Binder design against phage tail assembly chaperone G from Clostridium sp.

Target sequence: MKIKIMQDGKQKEFTSGEVSGSAFRKFLVARDIIIEADKTGEFTVEMFDKMVDFIVTAFDKKFSADELLDSMDIVDINLLILEIQKEVNKETEKKMNRLISTL

Starting binder: SIVESVAIELLELIIFNSIFYGGDLSAQRRAFSILRDFRRNNGGVDLEEVRRELKSIIREFRPELNEASEAMERRQLSFAFKFKKKKRSS

Backbone model:
């Protein structure tokens, strides 16, 4: 997963690694926020901050929340969370295929 | 055994994705039941039958996983569409 962030007046590219245990727990929080907000139609600053915190954690805090928000709006952040989800799904498929061939 | 090790990893992967997507509980229950029975019998089960059951679970789970992933994508796009429109009020 790769994103571009403005740091020190330069556009820098960052790559997310494997989802750590702490990043995974924060992903579940972000997922629950999306589900709840879709159901209720309500979206709070606290919910948004948790989604931002997940992304910063997923990229090993290589940029700050402020740097992320200077580079991406809420639509961009939501699409990034969707892209991270798609990456998890691709890794799951690869693991399933390897396990099936071992069976 | 290799089959036991693969069975455990596969069941854990299915459980993980059921939690991750809020997916079908029946696949999770089947996976959990197989793991429980395998551990209770300490490998005294028919390994070829376990192989067939695990393949059957995967064949059922893959389309359910794809549906859950597509449903989550629709929710995320609906969410983005809702809150993008609210910003236009300024």
């Amino acid at each position: 997963m790769k994103i571009k962030i403005m740091q020190d007046g330069k556009q820098k590219e960052f790559t997310s690694g494997e989802v750590s245990g702490s990043a995974f727990r924060k992903f579940l929080v972000a997922r629950d926020i999306i589900i709840e907000a879709d159901k209720t139609g309500e979206f709070t600053v606290e919910m948004f901050d948790k989604m931002v915190d997940f992304i910063v954690t997923a990229f090993d805090k290589k940029f700050s929340a402020d740097e992320l928000l200077d580079s991406m709006d809420i639509v961009d952040i939501n699409l990034l969370i969707l892209e991270i989800q798609k990456e998890v799904n691709k890794e799951t498929e690869k693991k399933m295929n390897r396990l099936i061939s071992t069976l | 055994s290799i089959v036991e090790s693969v069975a455990i990893e596969l069941l854990e992967l299915i459980i993980f994705n059921s939690i991750f997507y809020g997916g079908d509980l029946s696949a999770q229950r089947r996976a959990f039941s197989i793991l429980r029975d395998f551990r209770r019998n300490n490998g005294g089960v028919d390994l070829e039958e376990v192989r067939r059951e695990l393949k059957s679970i995967i064949r059922e789970f893959r389309p359910e996983l794809n549906e859950a992933s597509e449903a989550m994508e629709r929710r995320q796009l609906s969410f983005a569409f809702k809150f993008k429109k609210k910003k236009r009020s300024s």

All structures and binding effects described here were computed, not measured.

The first variant was Y21M+R51V+Q76F+K82R. In the starting binder, Y21 lay against target Q85, R51 held target L103, Q76 touched target I34, N78 and L82, and K82 formed a salt bridge with target D38. The result was a large predicted loss. No reliable binding pose emerged, so the damage could not be traced to any one swap.

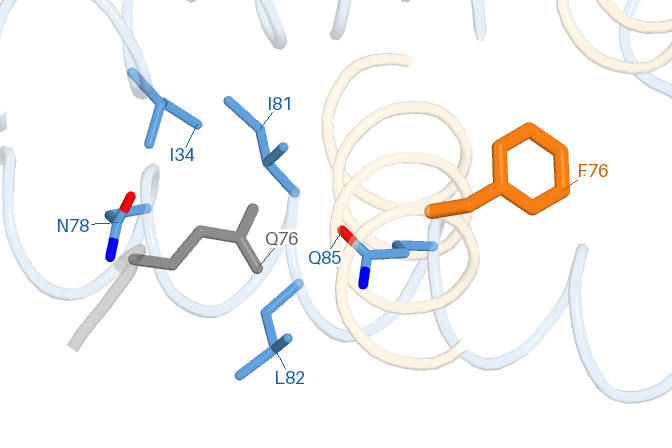
Q76F overlaid on the parent's pose near target I34, N78 and L82, with the old side chain gray, the new one orange and target residues blue. In every panel, a dashed line is a polar contact in that particular model; some don't hold up in repeat predictions, and the text doesn't count them.

Next came F16Y+K55R+F79Y+F83S. Binder F16 rested on target F24 and V88, and K55 on target L103, while F79 and F83 shared a hydrophobic patch around target F43. This too was a large predicted loss, with the binding mode unresolved. Adding hydroxyls at nonpolar contacts and removing a ring may both have been costly.

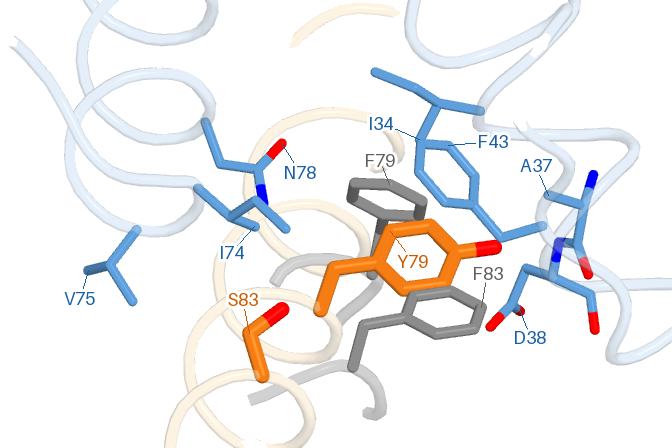
F79Y and F83S with target I34, A37, F43 and I74.

L10F+N17S+I58L+L77F changed binder residues touching target L99, T92 and I100, respectively, along with L77, which had no lasting contact. A predicted loss followed. Binder F10 and L58 kept their partners and F77 reached target L82, but S17 only grazed target T92. Losing the asparagine's hydrogen bond there was a plausible cause, though not an isolated one.

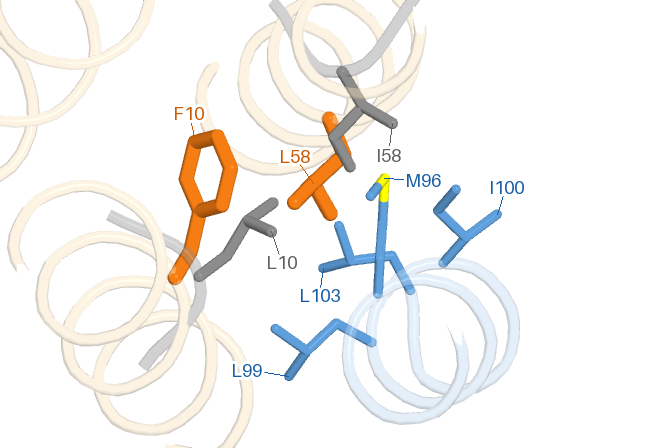
I58L and L10F beside target M96, L99, I100 and L103.

Q76F was then tried alone, replacing the binder glutamine that lay between target I34 and L82. Predicted binding was essentially unchanged, and the parent stayed. The ring added contacts with target F27 and I81 and kept the backbone hydrogen bond to target N78. The site evidently had room for an aromatic without rewarding it, which suggested that the first variant's loss involved its other swaps.

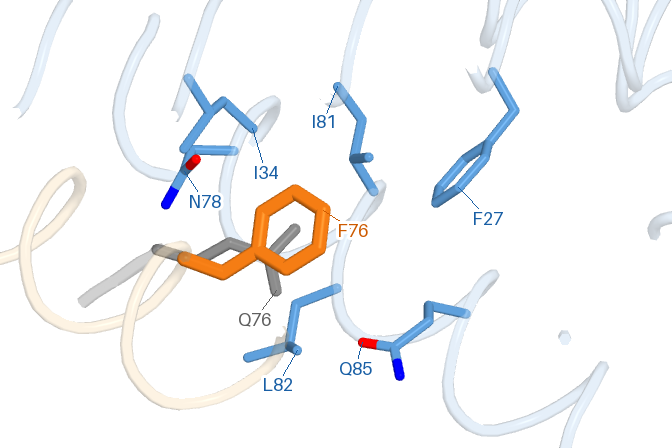
Q76F among target F27, I34, N78, I81 and L82.

In S69F+R75Y+F79H+F83P, binder S69 and R75 had made only glancing contacts, near target Q85 and D38 respectively, whereas F79 and F83 leaned on target F43. The predicted loss was large, and no dependable pose remained. Histidine brought polarity to a hydrophobic site and proline could have disrupted the end of the binder's third helix, so there was more than one candidate cause.

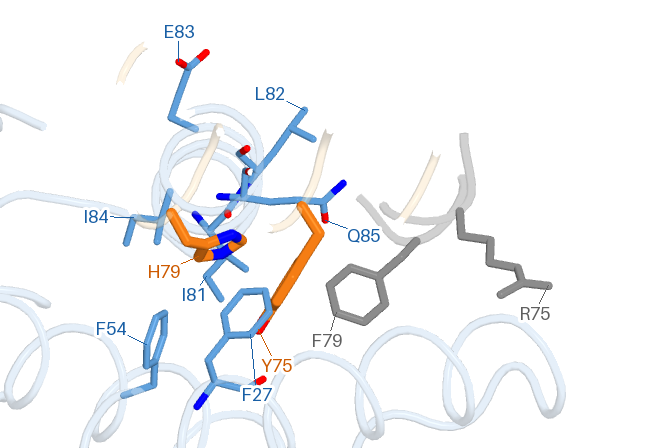
F79H and R75Y overlaid on the parent's pose, with target F27, I81, L82 and Q85.

Y21M+S26E+M72S+A80S altered binder Y21, next to target Q85, and M72, which spanned target R31, I35 and Q85. Binder S26 had no regular partner, and A80 just brushed target N78. It produced a large predicted loss. The complex could not be modelled with confidence, although serine would be expected to leave much of the methionine's space empty.

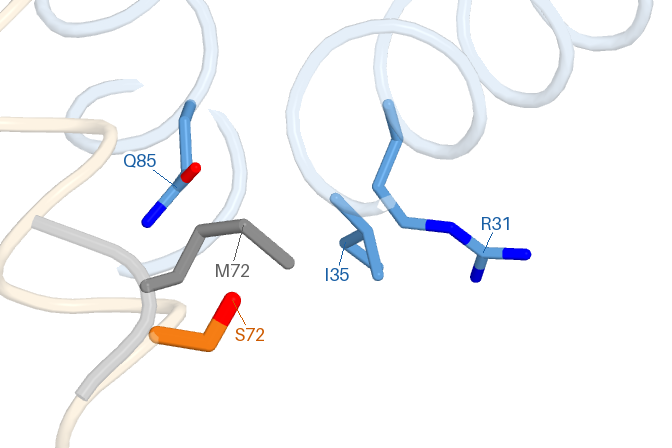
M72S overlaid on the parent's pose beside target R31, I35 and Q85.

R75H+L77Y+K84R+S89V mostly involved lightly engaged positions. Binder R75 skimmed target I34, I35 and D38, K84 touched target V75, and L77 and S89 had no persistent partners. This was a predicted gain, and the variant became the parent. Binder H75 settled against target I35 and hydrogen-bonded to D38, Y77 met target L82, and V89 reached target V45, while R84 largely let go of target V75. The gain probably came from adding contacts around an intact core, but no single swap could be credited.

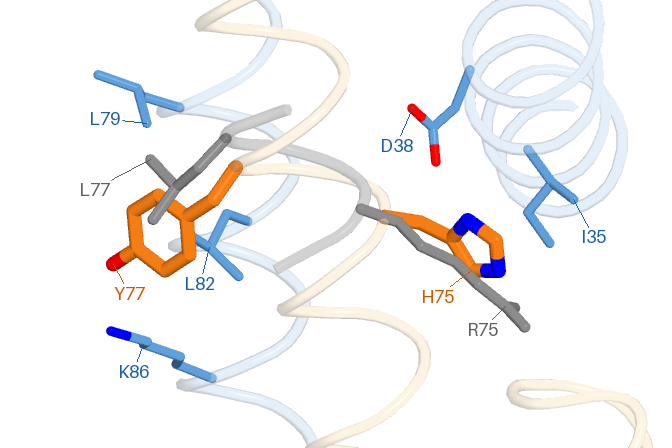
R75H and L77Y with target I35, D38, L79 and L82.

On this parent, F16L+I19V+R62L+F83W changed binder F16 and I19, both on target F24, and F83, on target A37 and G41 through F43. It also replaced binder R62, which formed a salt bridge with target E93 and a hydrogen bond with N97. A large predicted loss resulted. Binder L62 could make neither polar bond, L16 lost target V88, V19 hardly reached target L28, and W83 kept only target F43. Contacts thinned at every changed site, so the cost may have been cumulative.

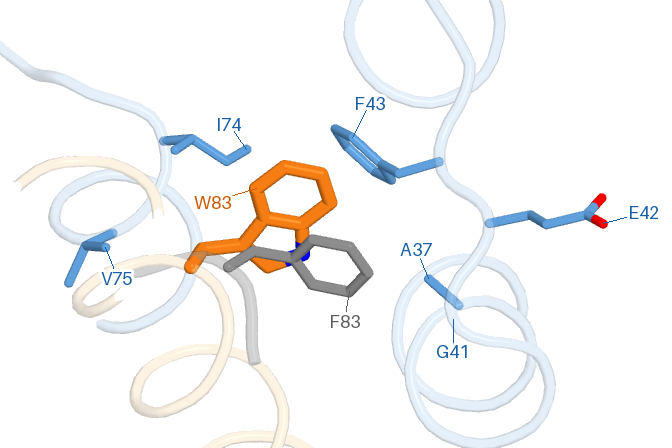
F83W near target A37, G41, E42 and F43.

Y21M+R62W+M72A+Q76F again replaced binder R62 and Q76, along with Y21, now hydrogen-bonded to target N89, and M72, lying across target R31 and I35. The outcome was a predicted loss. Binder F76 nestled among target R31, I34, I81 and L82, but M21 and A72 made only faint contact, and W62 touched target E93 and M96 without the arginine's polar bonds. Extra nonpolar surface apparently did not make up for what was removed.

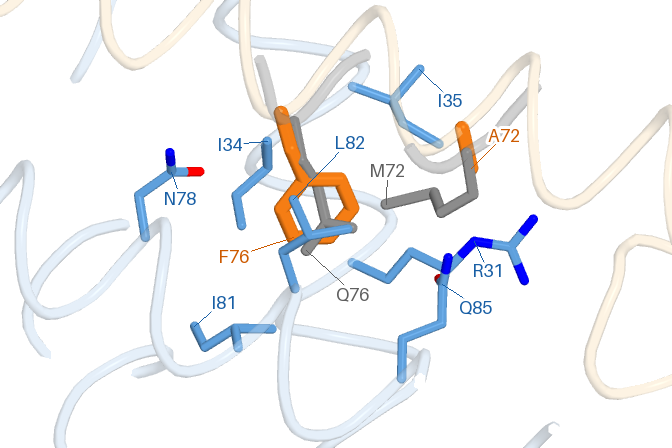
Q76F and M72A with target R31, I34, I35, I81 and L82.

A80S by itself changed the binder alanine that sat just within reach of target N78. It gave a predicted gain and was carried forward as the parent. The serine hydrogen-bonded to target N78 and pressed against target V75, and farther away binder F61 picked up target T92. A small hydroxyl seemed well matched to the nearby amide, a benefit that may have been masked when this swap was combined with others earlier.

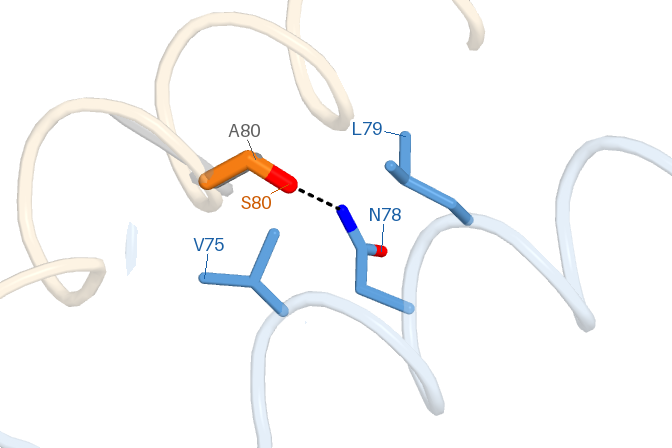
A80S beside target V75, N78 and L79.

I19E replaced a binder isoleucine that touched target F24 and L28 and whose backbone hydrogen-bonded to target R31. The swap brought a predicted loss. The glutamate made only fleeting contact with target L28 and R31 and formed no salt bridge, and binder F16 slipped off target V88. Despite the nearby arginine, this spot appeared to need a hydrophobic side chain.

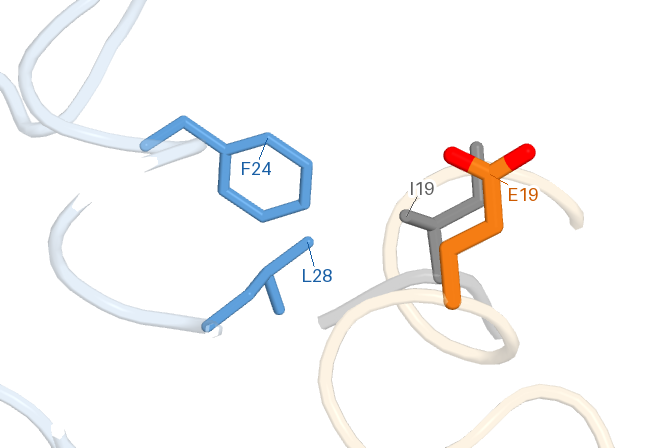
I19E next to target F24 and L28.

Y21F+M72Q+F79N+F83L touched binder Y21 at target N89, M72 at target R31, I34 and I35, and the F79 and F83 pair around target A37 and F43. The prediction was a large loss, without a credible pose. Phenylalanine could not offer the tyrosine's hydrogen bond, and the amides at binder positions 72 and 79 probably suited their largely nonpolar surroundings poorly.

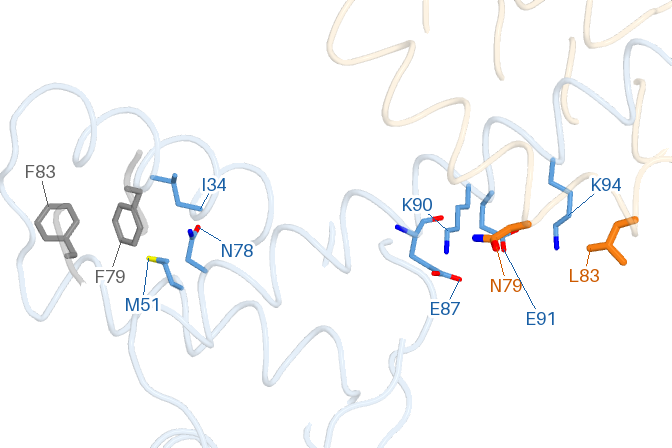
F79N and F83L overlaid on the parent's pose, with target residues including I34, M51 and N78.

Q76S+Y77L+S80A+R84K undid three inherited swaps and shortened binder Q76, which now also hydrogen-bonded to target Q85. Binder Y77 had rested on target L82, S80 had bonded to target N78, and R84 had grazed target V75. This led to a predicted loss. Binder S76 found a side-chain hydrogen bond to target N78 but gave up I34 and Q85, while L77, A80 and K84 made only marginal contacts. The result agreed with the earlier benefit of binder S80, though the other swaps may have contributed.

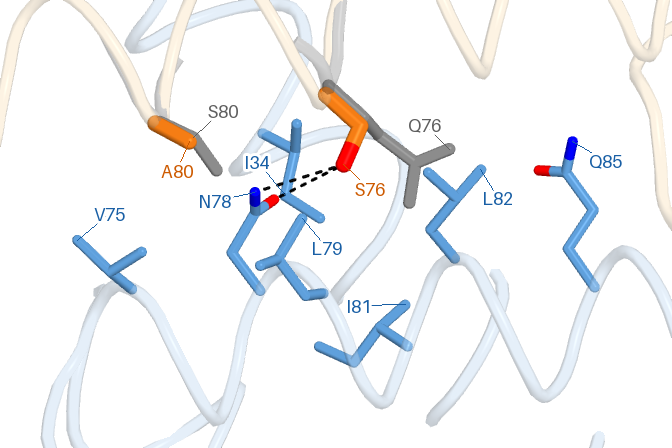
Q76S and S80A near target I34, V75, N78, L82 and Q85.

With L10E+N17V+I58W+F79Q, the binder residues replaced were L10 on target L99, N17 bonded to target T92, I58 on target M96 and I100, and F79 in the pocket around target I34 and M51. There was a large predicted loss and no trustworthy pose. Polar groups at hydrophobic sites, a bulky tryptophan and a missing hydrogen bond were all possible reasons.

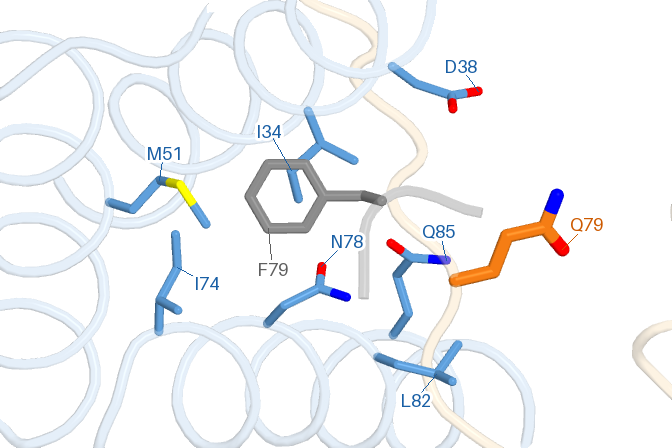
F79Q overlaid on the parent's pose near target I34, M51, I74 and N78.

N17V was also tested singly, replacing the binder amide that hydrogen-bonded to target T92. The predicted loss was large, and again the binder could not be placed with confidence. This swap could therefore have accounted for the preceding result by itself. Valine cannot make that hydrogen bond, and its branched shape may also have fitted the helix badly, since the earlier variant with serine here had kept a pose despite losing the bond.

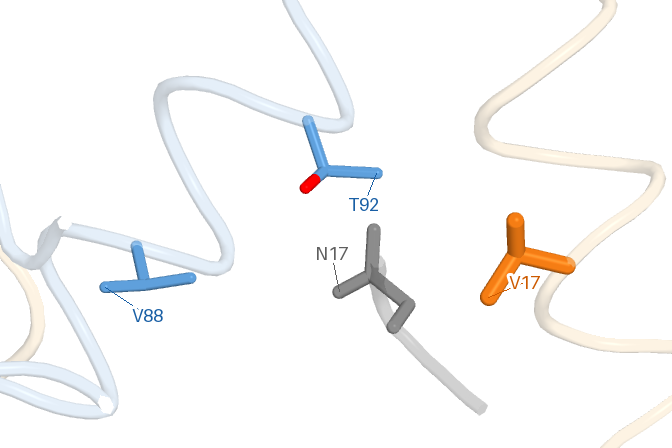
N17V overlaid on the parent's pose beside target V88 and T92.

S78G removed the binder hydroxyl that hydrogen-bonded to target D38. Small as the change was, it caused a large predicted loss and left the pose uncertain. Besides giving up the bond, glycine may have loosened the stretch of helix that presents binder F79, S80 and K82.

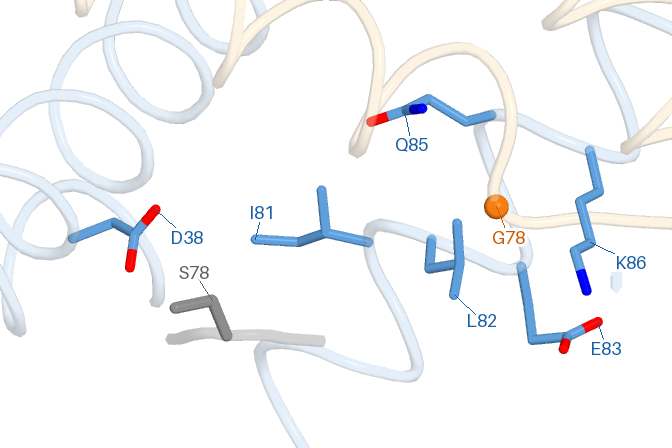
S78G overlaid on the parent's pose, with target D38, I81, L82 and Q85.

L10D+F20I+S69A+S78H changed binder L10 on target L99 and F20, which nested among target F24, F27, Q85 and V88. Binder S69 and S78 had hydrogen-bonded to target N89 and D38, respectively. The variant showed a large predicted loss, with no convincing complex. Isoleucine probably could not fill the aromatic site, but the added charge and the replaced serines were equally open to suspicion.

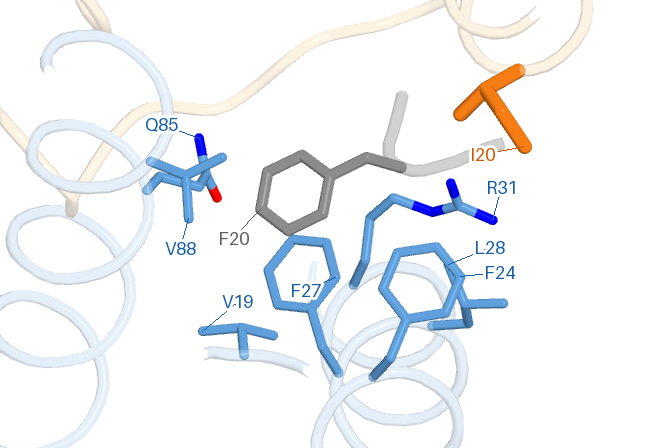
F20I overlaid on the parent's pose among target F24, F27, R31, Q85 and V88.

F61Y added a hydroxyl to the binder ring that lay on target T92 and M96. It came out as a predicted loss. The tyrosine kept only target M96, and the hydrogen bonds from binder N17 to target T92 and from binder Y21 to target N89 disappeared. Binder E9 also traded its salt bridge from target R98 to K95. The hydroxyl may have shifted the binder's first helix slightly along the target.

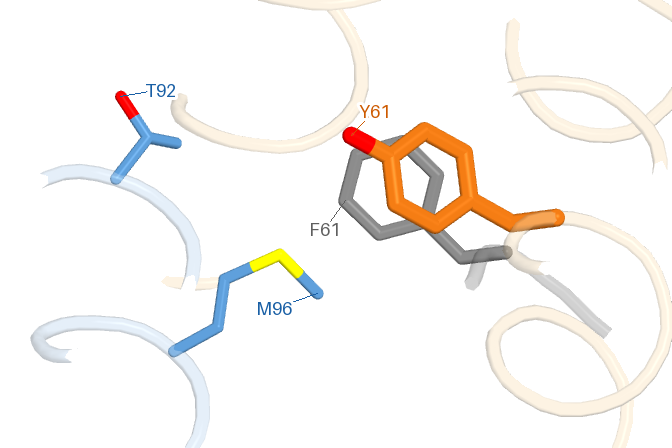
F61Y against target T92 and M96.

The best design overall was the parent established by A80S, carrying R75H+L77Y+A80S+K84R+S89V. It represented a large predicted gain over the starting binder and had a confidently modelled interface.

Final binder: SIVESVAIELLELIIFNSIFYGGDLSAQRRAFSILRDFRRNNGGVDLEEVRRELKSIIREFRPELNEASEAMERHQYSFSFKFRKKKRVS

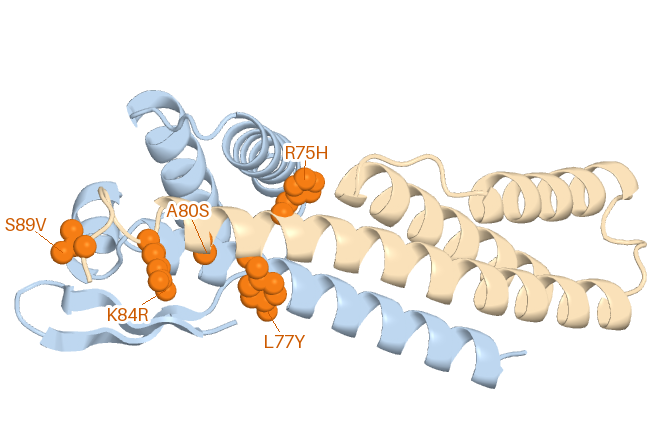
The final complex, with the target pale blue, the binder pale orange and side chains that differ from the start as orange spheres.

Taken together, the predictions favored hydrophobic cover over three regions of the target. Binder V6, L10, L13, L54, I58 and F61 lined the target helix from T92 toward L103. Binder F16, I19 and F20 covered target F24, F27, L28 and V88, and binder M72, F79 and F83 ran from target I35 to the pocket around F43 and M51. Every variant that changed binder F79 or F83 was a large predicted loss, although neither position was tested alone.

Around these regions, the predictions favored well-placed polar groups. Single swaps supported asparagine at binder 17 for target T92, serine at 78 for target D38 and serine at 80 for target N78. With less direct evidence, they also favored keeping binder H75 and K82 at target D38, R62 at target E93 and N97, and Y21 at target N89. Binder position 76 tolerated either glutamine or phenylalanine.

The predictions argued against a negative charge at binder 19, a hydroxyl on the ring at 61, valine at 17 and glycine at 78. They favored leaving the established core alone and adding contacts from lightly engaged positions near the end of the binder's third helix.